A helical minibinder against the antitermination protein NusB

The target was NusB from Burkholderiales, a bacterial protein involved in transcription antitermination. The site was a mostly helical surface that mixed nonpolar side chains with polar and acidic ones and was bordered by short loops.

Target sequence: MSENDPKTPAAAPAPGKPAGKGGAKGSKPQPKSSRRRSREAALQGLYEWLLSGADVGVVDAHMREQEGFDKADAAHFDALLHGCIAEAADIDAVLARHVDRRTTDLSPIEHGVLMIGAYELKHCIDIPYKVAINEAVELAKSFGGTDGHKYVNGVLDKAALDLRPVEVAAFRAQRR

Starting minibinder, 66 residues: MDEKYKIEFFLNLFKRIGKYFYKKFPPSEFSEFDKKFEKLKKKPKPDPEEFYELMQLLEELHRKLR

Predicted starting complex, target first:
Amino acid sequence: MSENDPKTPAAAPAPGKPAGKGGAKGSKPQPKSSRRRSREAALQGLYEWLLSGADVGVVDAHMREQEGFDKADAAHFDALLHGCIAEAADIDAVLARHVDRRTTDLSPIEHGVLMIGAYELKHCIDIPYKVAINEAVELAKSFGGTDGHKYVNGVLDKAALDLRPVEVAAFRAQRR
Amino acid sequence: MDEKYKIEFFLNLFKRIGKYFYKKFPPSEFSEFDKKFEKLKKKPKPDPEEFYELMQLLEELHRKLR
């Protein structure tokens, strides 16, 4: 049961479409998307970078050598890892407006997740802002501490006002 | 994501980052991380609290380099 799904239920199908789908092969869960795998790989690379300061090219090579990387969206991984590192100061400046501590005092997992979320909000306009936030929350659930995902959600919700003001305003107007 | 993938994610990461910090610190300051990491590697189902303890140790060591 997905109590945290903000989606409005779709309207019923148009007339003339048969209802029941009885006897159909049961749907299987879809494999993790190539973009979600890209975010996970980028997070691991950012964690290494945040702790070690290793060159981005070295971190990139480490991630591409891991088993399963061929299932990731390599272009999206490249954009996230290199983009977050190249724009780290600017991204941290946006995050700093909305966190309750210095970005250097964040856990590296939470910091890396927030950087990915902020980068997607800023640069990946083909990703709806709610989706970008949800994917960051899922990263925090998978790899962060117990309540880290709630923190990530709160920070990115506010950062989205800075980074996607038109889209956020449109979404909020629809919910009035 | 299953628990095994999450465990492998962190073990690989700790191995790489640990080698980096090993070169930067005297053995006495790094030995606690090494001891805990070696214990963690031996467990078939490590306790999540142990991963966070290692992360905190790495974060503390990182602050000393800054």

The binder faced NusB with its first and third helices. The first ran past the target's E40, Q44, Y47, E48, L51 and F143, while the third lay near S107 to I109, L51 and the loop at G144 and G145. Each variant carried one mutation and was compared with the template, the best design up to that point. All structures and effects described here were computed, and none was confirmed by experiment.

The first variant, E59A, shortened a glutamate in the binder's third helix that rested against the target's S107 and P108. Predicted affinity was essentially unchanged, and the starting design remained the template. The alanine still reached P108, and the binder's Q56 formed a hydrogen bond to S107. The carboxylate appeared dispensable, perhaps because a neighbor could take over at S107.

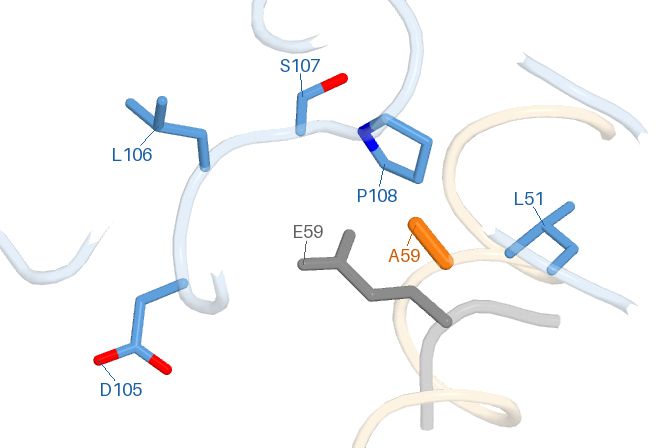
E59A near the target's S107 and P108, with the old side chain in gray, the new one in orange and target residues in blue. These views use one predicted model apiece and draw its polar contacts as dashes; the text counts only contacts that most of the models share.

E59Q replaced the same glutamate, beside S107 and P108, with an amide of similar size. This too left predicted affinity level and was set aside. The glutamine kept both contacts, and the binder's R63 gained a salt bridge to the target's D105. Together, the two variants suggested that neither charge nor length mattered much here.

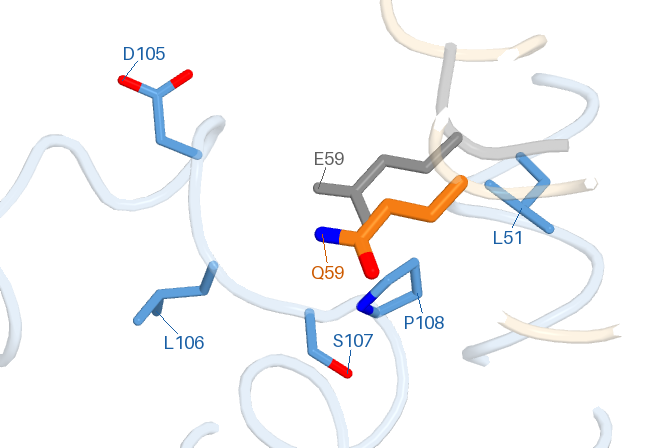
E59Q with the target's D105, S107 and P108.

In the first helix, F9H exchanged a phenylalanine lying against the target's Q44 and F143 for a smaller, polar ring. No clear change in predicted affinity followed, and the template stood. The binder shifted, and the histidine left F143, stayed with Q44 and formed hydrogen bonds to the target's Q66 and the backbone of E67. The new polar contacts may have offset the lost aromatic one.

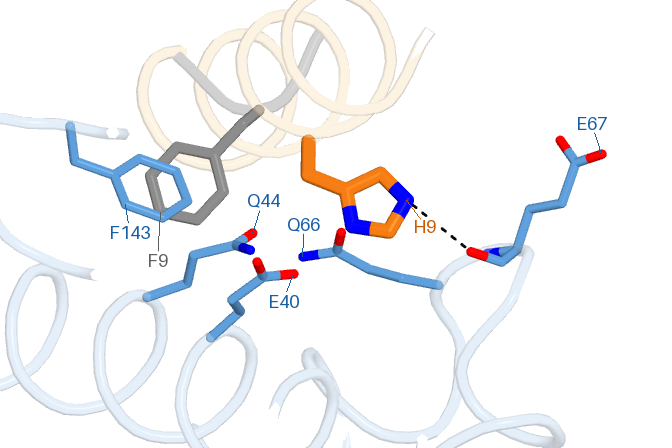
F9H among the target's Q44, Q66, E67 and F143.

One turn along, L13F put an aromatic ring in place of a leucine seated among the target's Q44, Y47 and E48. Predicted affinity was lower, and the leucine was retained. The variant could not be placed reliably on NusB, so its contacts were unknown. A broad, rigid ring may have been hard to accommodate where the two helices met.

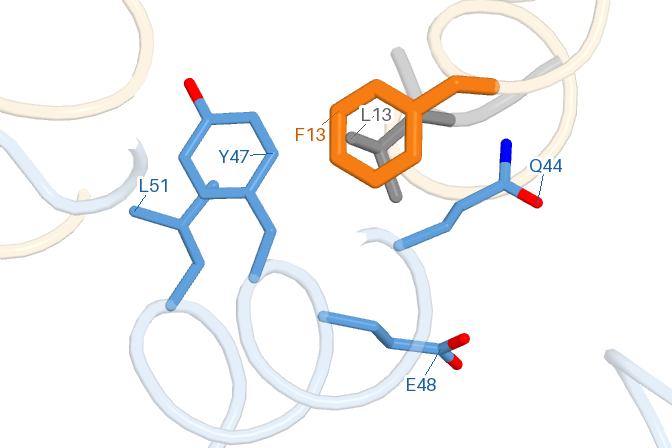
L13F with the target's Q44, Y47, E48 and L51.

F21Q made a polar residue of the binder phenylalanine that touched the target's L51. The variant had lower predicted affinity and was discarded. Again, no dependable binding arrangement emerged. An amide is a poor partner for leucine, although the ring might also have been supporting the binder's own fold.

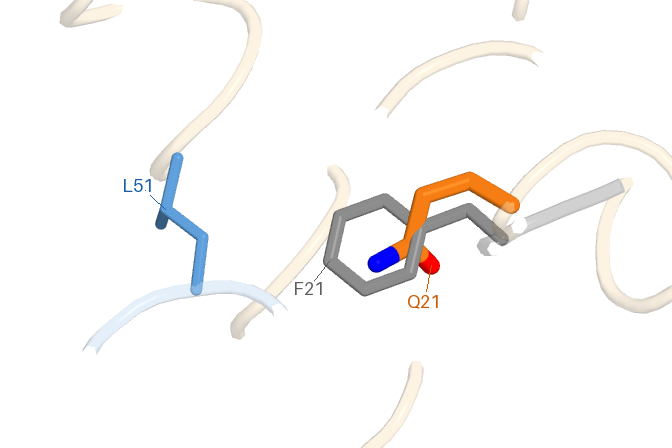
F21Q beside the target's L51.

F10Y added a hydroxyl to a binder ring that lay against the target's I109 and F143. Predicted affinity held steady, so the template was unchanged. The tyrosine gave up those nonpolar contacts and formed a hydrogen bond to the backbone of F143, while the binder's F9 picked up I109. The exchange was apparently an even one.

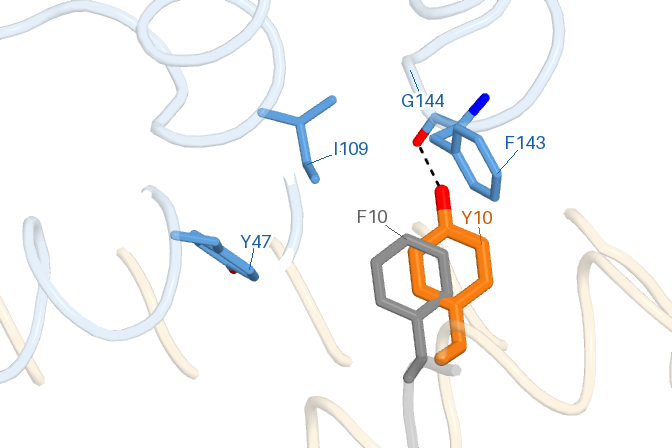
F10Y near the target's I109, F143 and G144.

In the third helix, M55Q substituted an amide for a methionine in contact with the target's I109. The mutation made little difference to predicted affinity and was not adopted. The glutamine only grazed Y47 and I109, but the binder's E59 gained a hydrogen bond to Y47, which may have compensated for the looser fit.

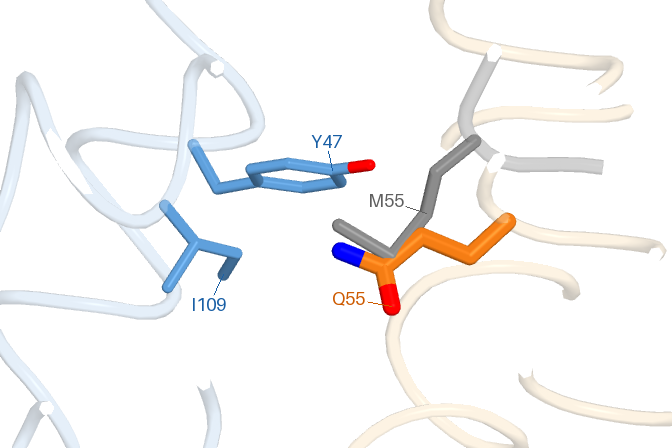
M55Q with the target's Y47 and I109.

L13M returned to the binder leucine among the target's Q44, Y47 and E48, this time with an unbranched side chain. Predicted affinity was higher, and this variant became the template. The binder settled into a shifted position, with the methionine against Q44 and Y47 but no longer E48. Given the phenylalanine result, the position seemed to suit a slender, flexible chain that could follow the target's surface.

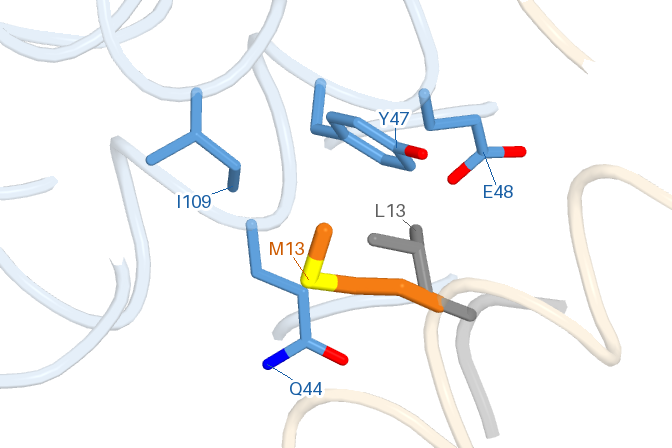
L13M among the target's Q44, Y47, E48 and I109.

I17V removed a single methyl group from a binder residue touching the target's Y47, E48 and L51. The result was much higher predicted affinity, and V17 joined M13 in the template. Valine kept the same partners. Elsewhere, the binder's R16 gained a hydrogen bond to the backbone of the target's H62, and the binder's M55 reached Y47, while the binder's own H62 lost its hydrogen bond to the L51 backbone. The smaller side chain probably let the helices seat more comfortably.

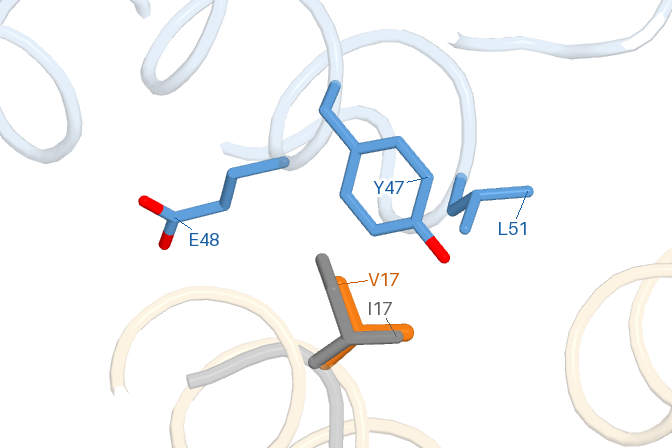
I17V against the target's Y47, E48 and L51.

N12D placed a negative charge on a binder asparagine that, in this template, lay against the target's Q66 and was hydrogen bonded to it. Predicted affinity fell sharply, and the asparagine stayed. The aspartate still bonded to Q66, but the binder's R16 lost its hold on Q66 and on the backbone of the target's H62, forming a salt bridge with E48 instead. A carboxylate one turn from the arginine may have redirected it, and new hydrogen bonds elsewhere did not make up the loss.

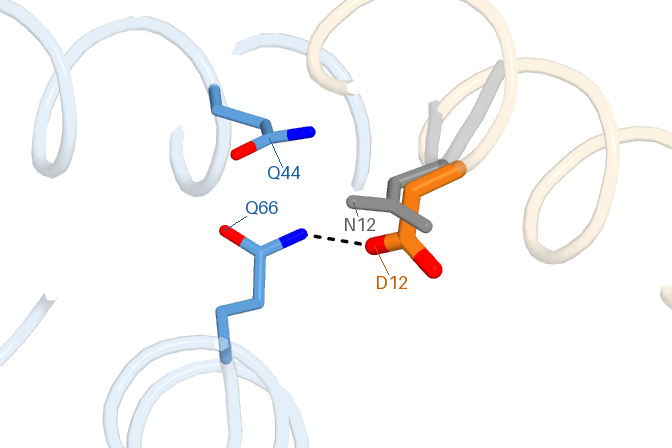
N12D near the target's Q44 and Q66.

F9W enlarged the binder's F9, which by then contacted the target's E40, L43, Q44 and F143. The template was kept, because predicted affinity came out lower. Tryptophan reached I109 and formed a hydrogen bond to the E40 backbone, but the binder moved. Its M13 separated from I109, Y52 from G145 and M55 from Y47. The larger ring seemed to gain its contacts at the expense of its neighbors.

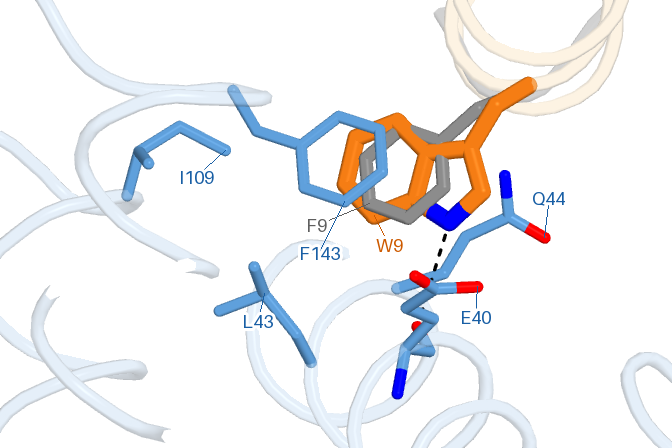
F9W among the target's E40, L43, Q44, I109 and F143.

Y20F took the hydroxyl from a binder tyrosine that rested on the target's S52 and formed a hydrogen bond to its backbone. Predicted affinity rose, and the mutation was carried forward. The ring stayed on S52 without the bond, while the binder's M55 lost contact with Y47 and its L58 with L51. These contacts did not explain the gain, though a hydrogen bond may contribute little when it merely replaces one with water.

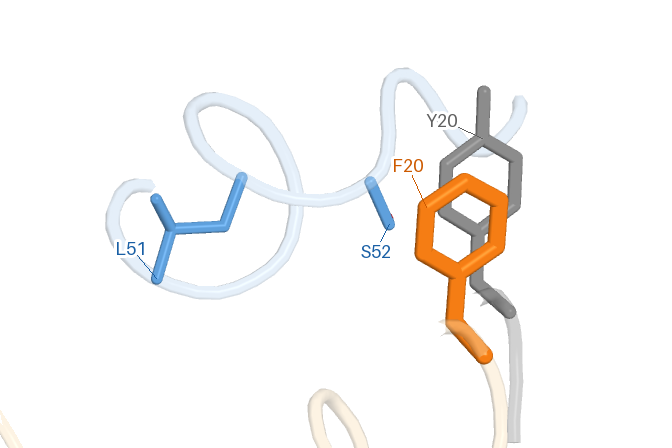
Y20F beside the target's L51 and S52.

R16I replaced a binder arginine that touched the target's E48, H62 and Q66 and formed hydrogen bonds to Q44, Q66 and the H62 backbone. With isoleucine, predicted affinity was lower, so the arginine remained. Contact with E48 and H62 survived, but the hydrogen bonds did not. This polar patch probably called for the reach and donor groups of arginine, which a short hydrocarbon could not supply.

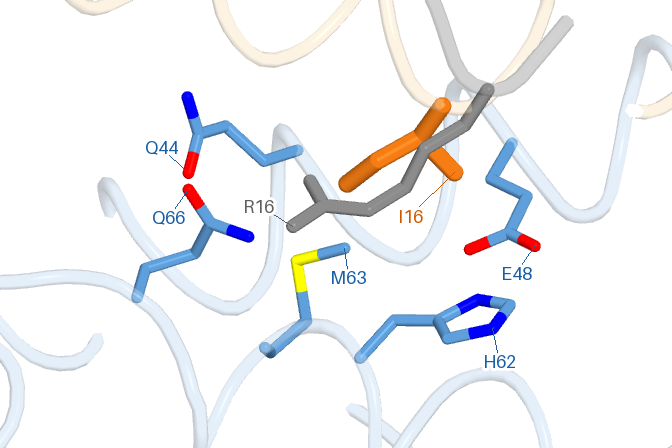
R16I with the target's Q44, E48, H62, M63 and Q66.

H62I changed the binder's histidine near the end of the third helix, where it lay against the target's L51. A large drop in predicted affinity ruled the variant out. The isoleucine contacted P108 instead, and the binder lost hydrogen bonds from K6 to the S142 backbone and from N12 to Q66, as well as the contact of L58 with Y47. Such distant losses suggested that the branched side chain had altered the seating of the whole binder.

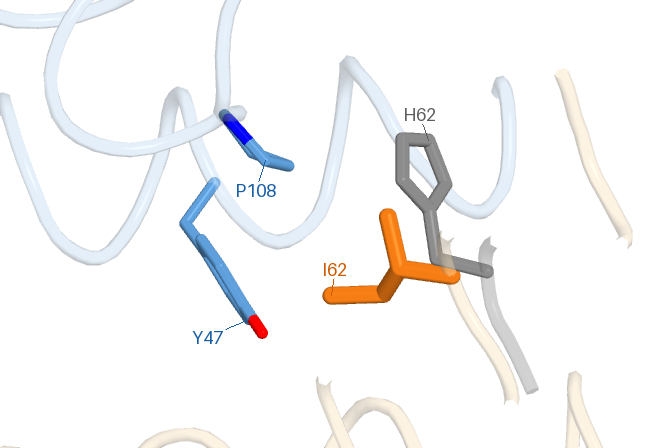
H62I near the target's Y47 and P108, with the old binder laid onto the new pose.

P48M replaced a proline near the start of the binder's third helix that had no consistent contact with NusB. This variant showed higher predicted affinity and took over as the template. The methionine merely brushed the target's S142, but the binder's K6 gained contact with S142 and its M55 returned to Y47. The benefit was probably indirect, perhaps through a small adjustment of the helix.

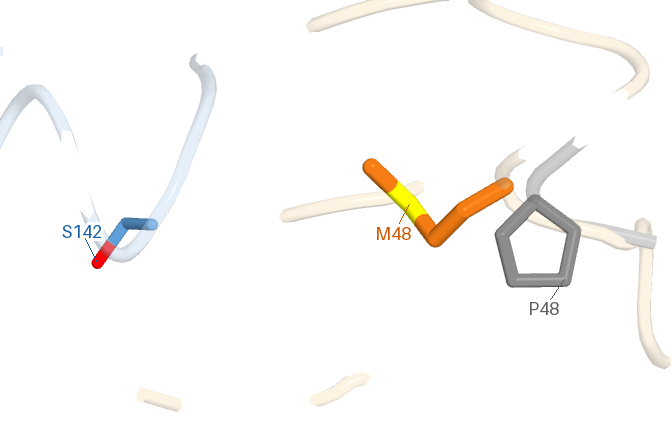
P48M near the target's S142.

F9W was then tried on the template containing F20 and M48, where the binder's F9 still touched the target's E40, L43, Q44 and F143. Predicted affinity was much lower, and the phenylalanine was retained. Tryptophan made the same contacts as before and again the binder's M13 lost I109. This time its N12 also lost the hydrogen bond to Q66, and R16 its close fit against that residue. Since the smaller histidine had been tolerated in the starting design, excess bulk was the likely cause.

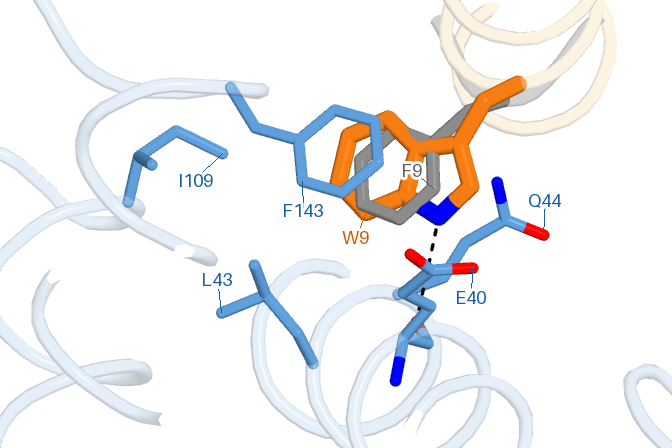
F9W in the later template, with the target's E40, L43, Q44, I109 and F143.

The best design overall combined L13M, I17V, Y20F and P48M. Its predicted affinity was much higher than that of the starting design, and its interface was modelled with confidence.

Final sequence: MDEKYKIEFFLNMFKRVGKFFYKKFPPSEFSEFDKKFEKLKKKPKPDMEEFYELMQLLEELHRKLR

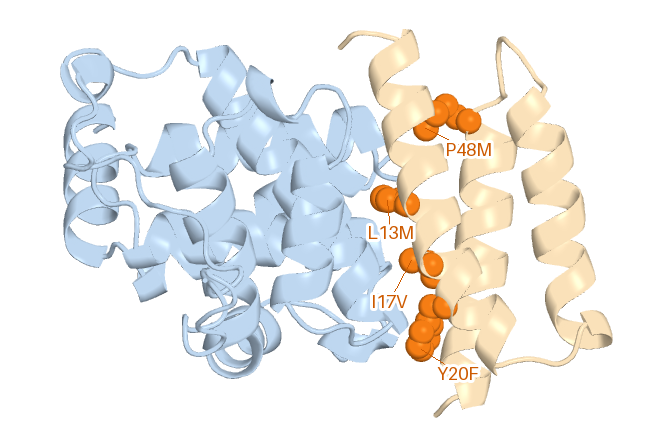
The final complex, with NusB in pale blue, the binder in pale orange and the side chains that differ from the start as orange spheres.

The predictions favored a binder whose first helix covered the target's Q44, Y47, L51 and F143 with nonpolar side chains of carefully limited size: phenylalanine at binder position 9, flexible methionine at 13 and compact valine at 17. Beside these, they favored a neutral amide at 12 and arginine at 16 to form hydrogen bonds around the target's Q44, H62 and Q66. A plain aromatic ring suited binder position 20 over S52. In the third helix, histidine was preferred at 62 against L51, and methionine over proline at 48. The binder's Y5, K6 and Y52 completed the interface at E40, S142 and G144, although they were never varied.

Binder positions 10, 55 and 59 accepted the substitutions tried in the starting design. The changes to avoid, according to the predictions, were larger rings at 9 and 13, a negative charge at 12, isoleucine at 16 or 62, and a polar amide in place of F21, even though that ring made no steady target contact in the final model. Overall, this surface appeared to reward side chains that fitted without disturbing their neighbors more than it rewarded added bulk or additional hydrogen bonds.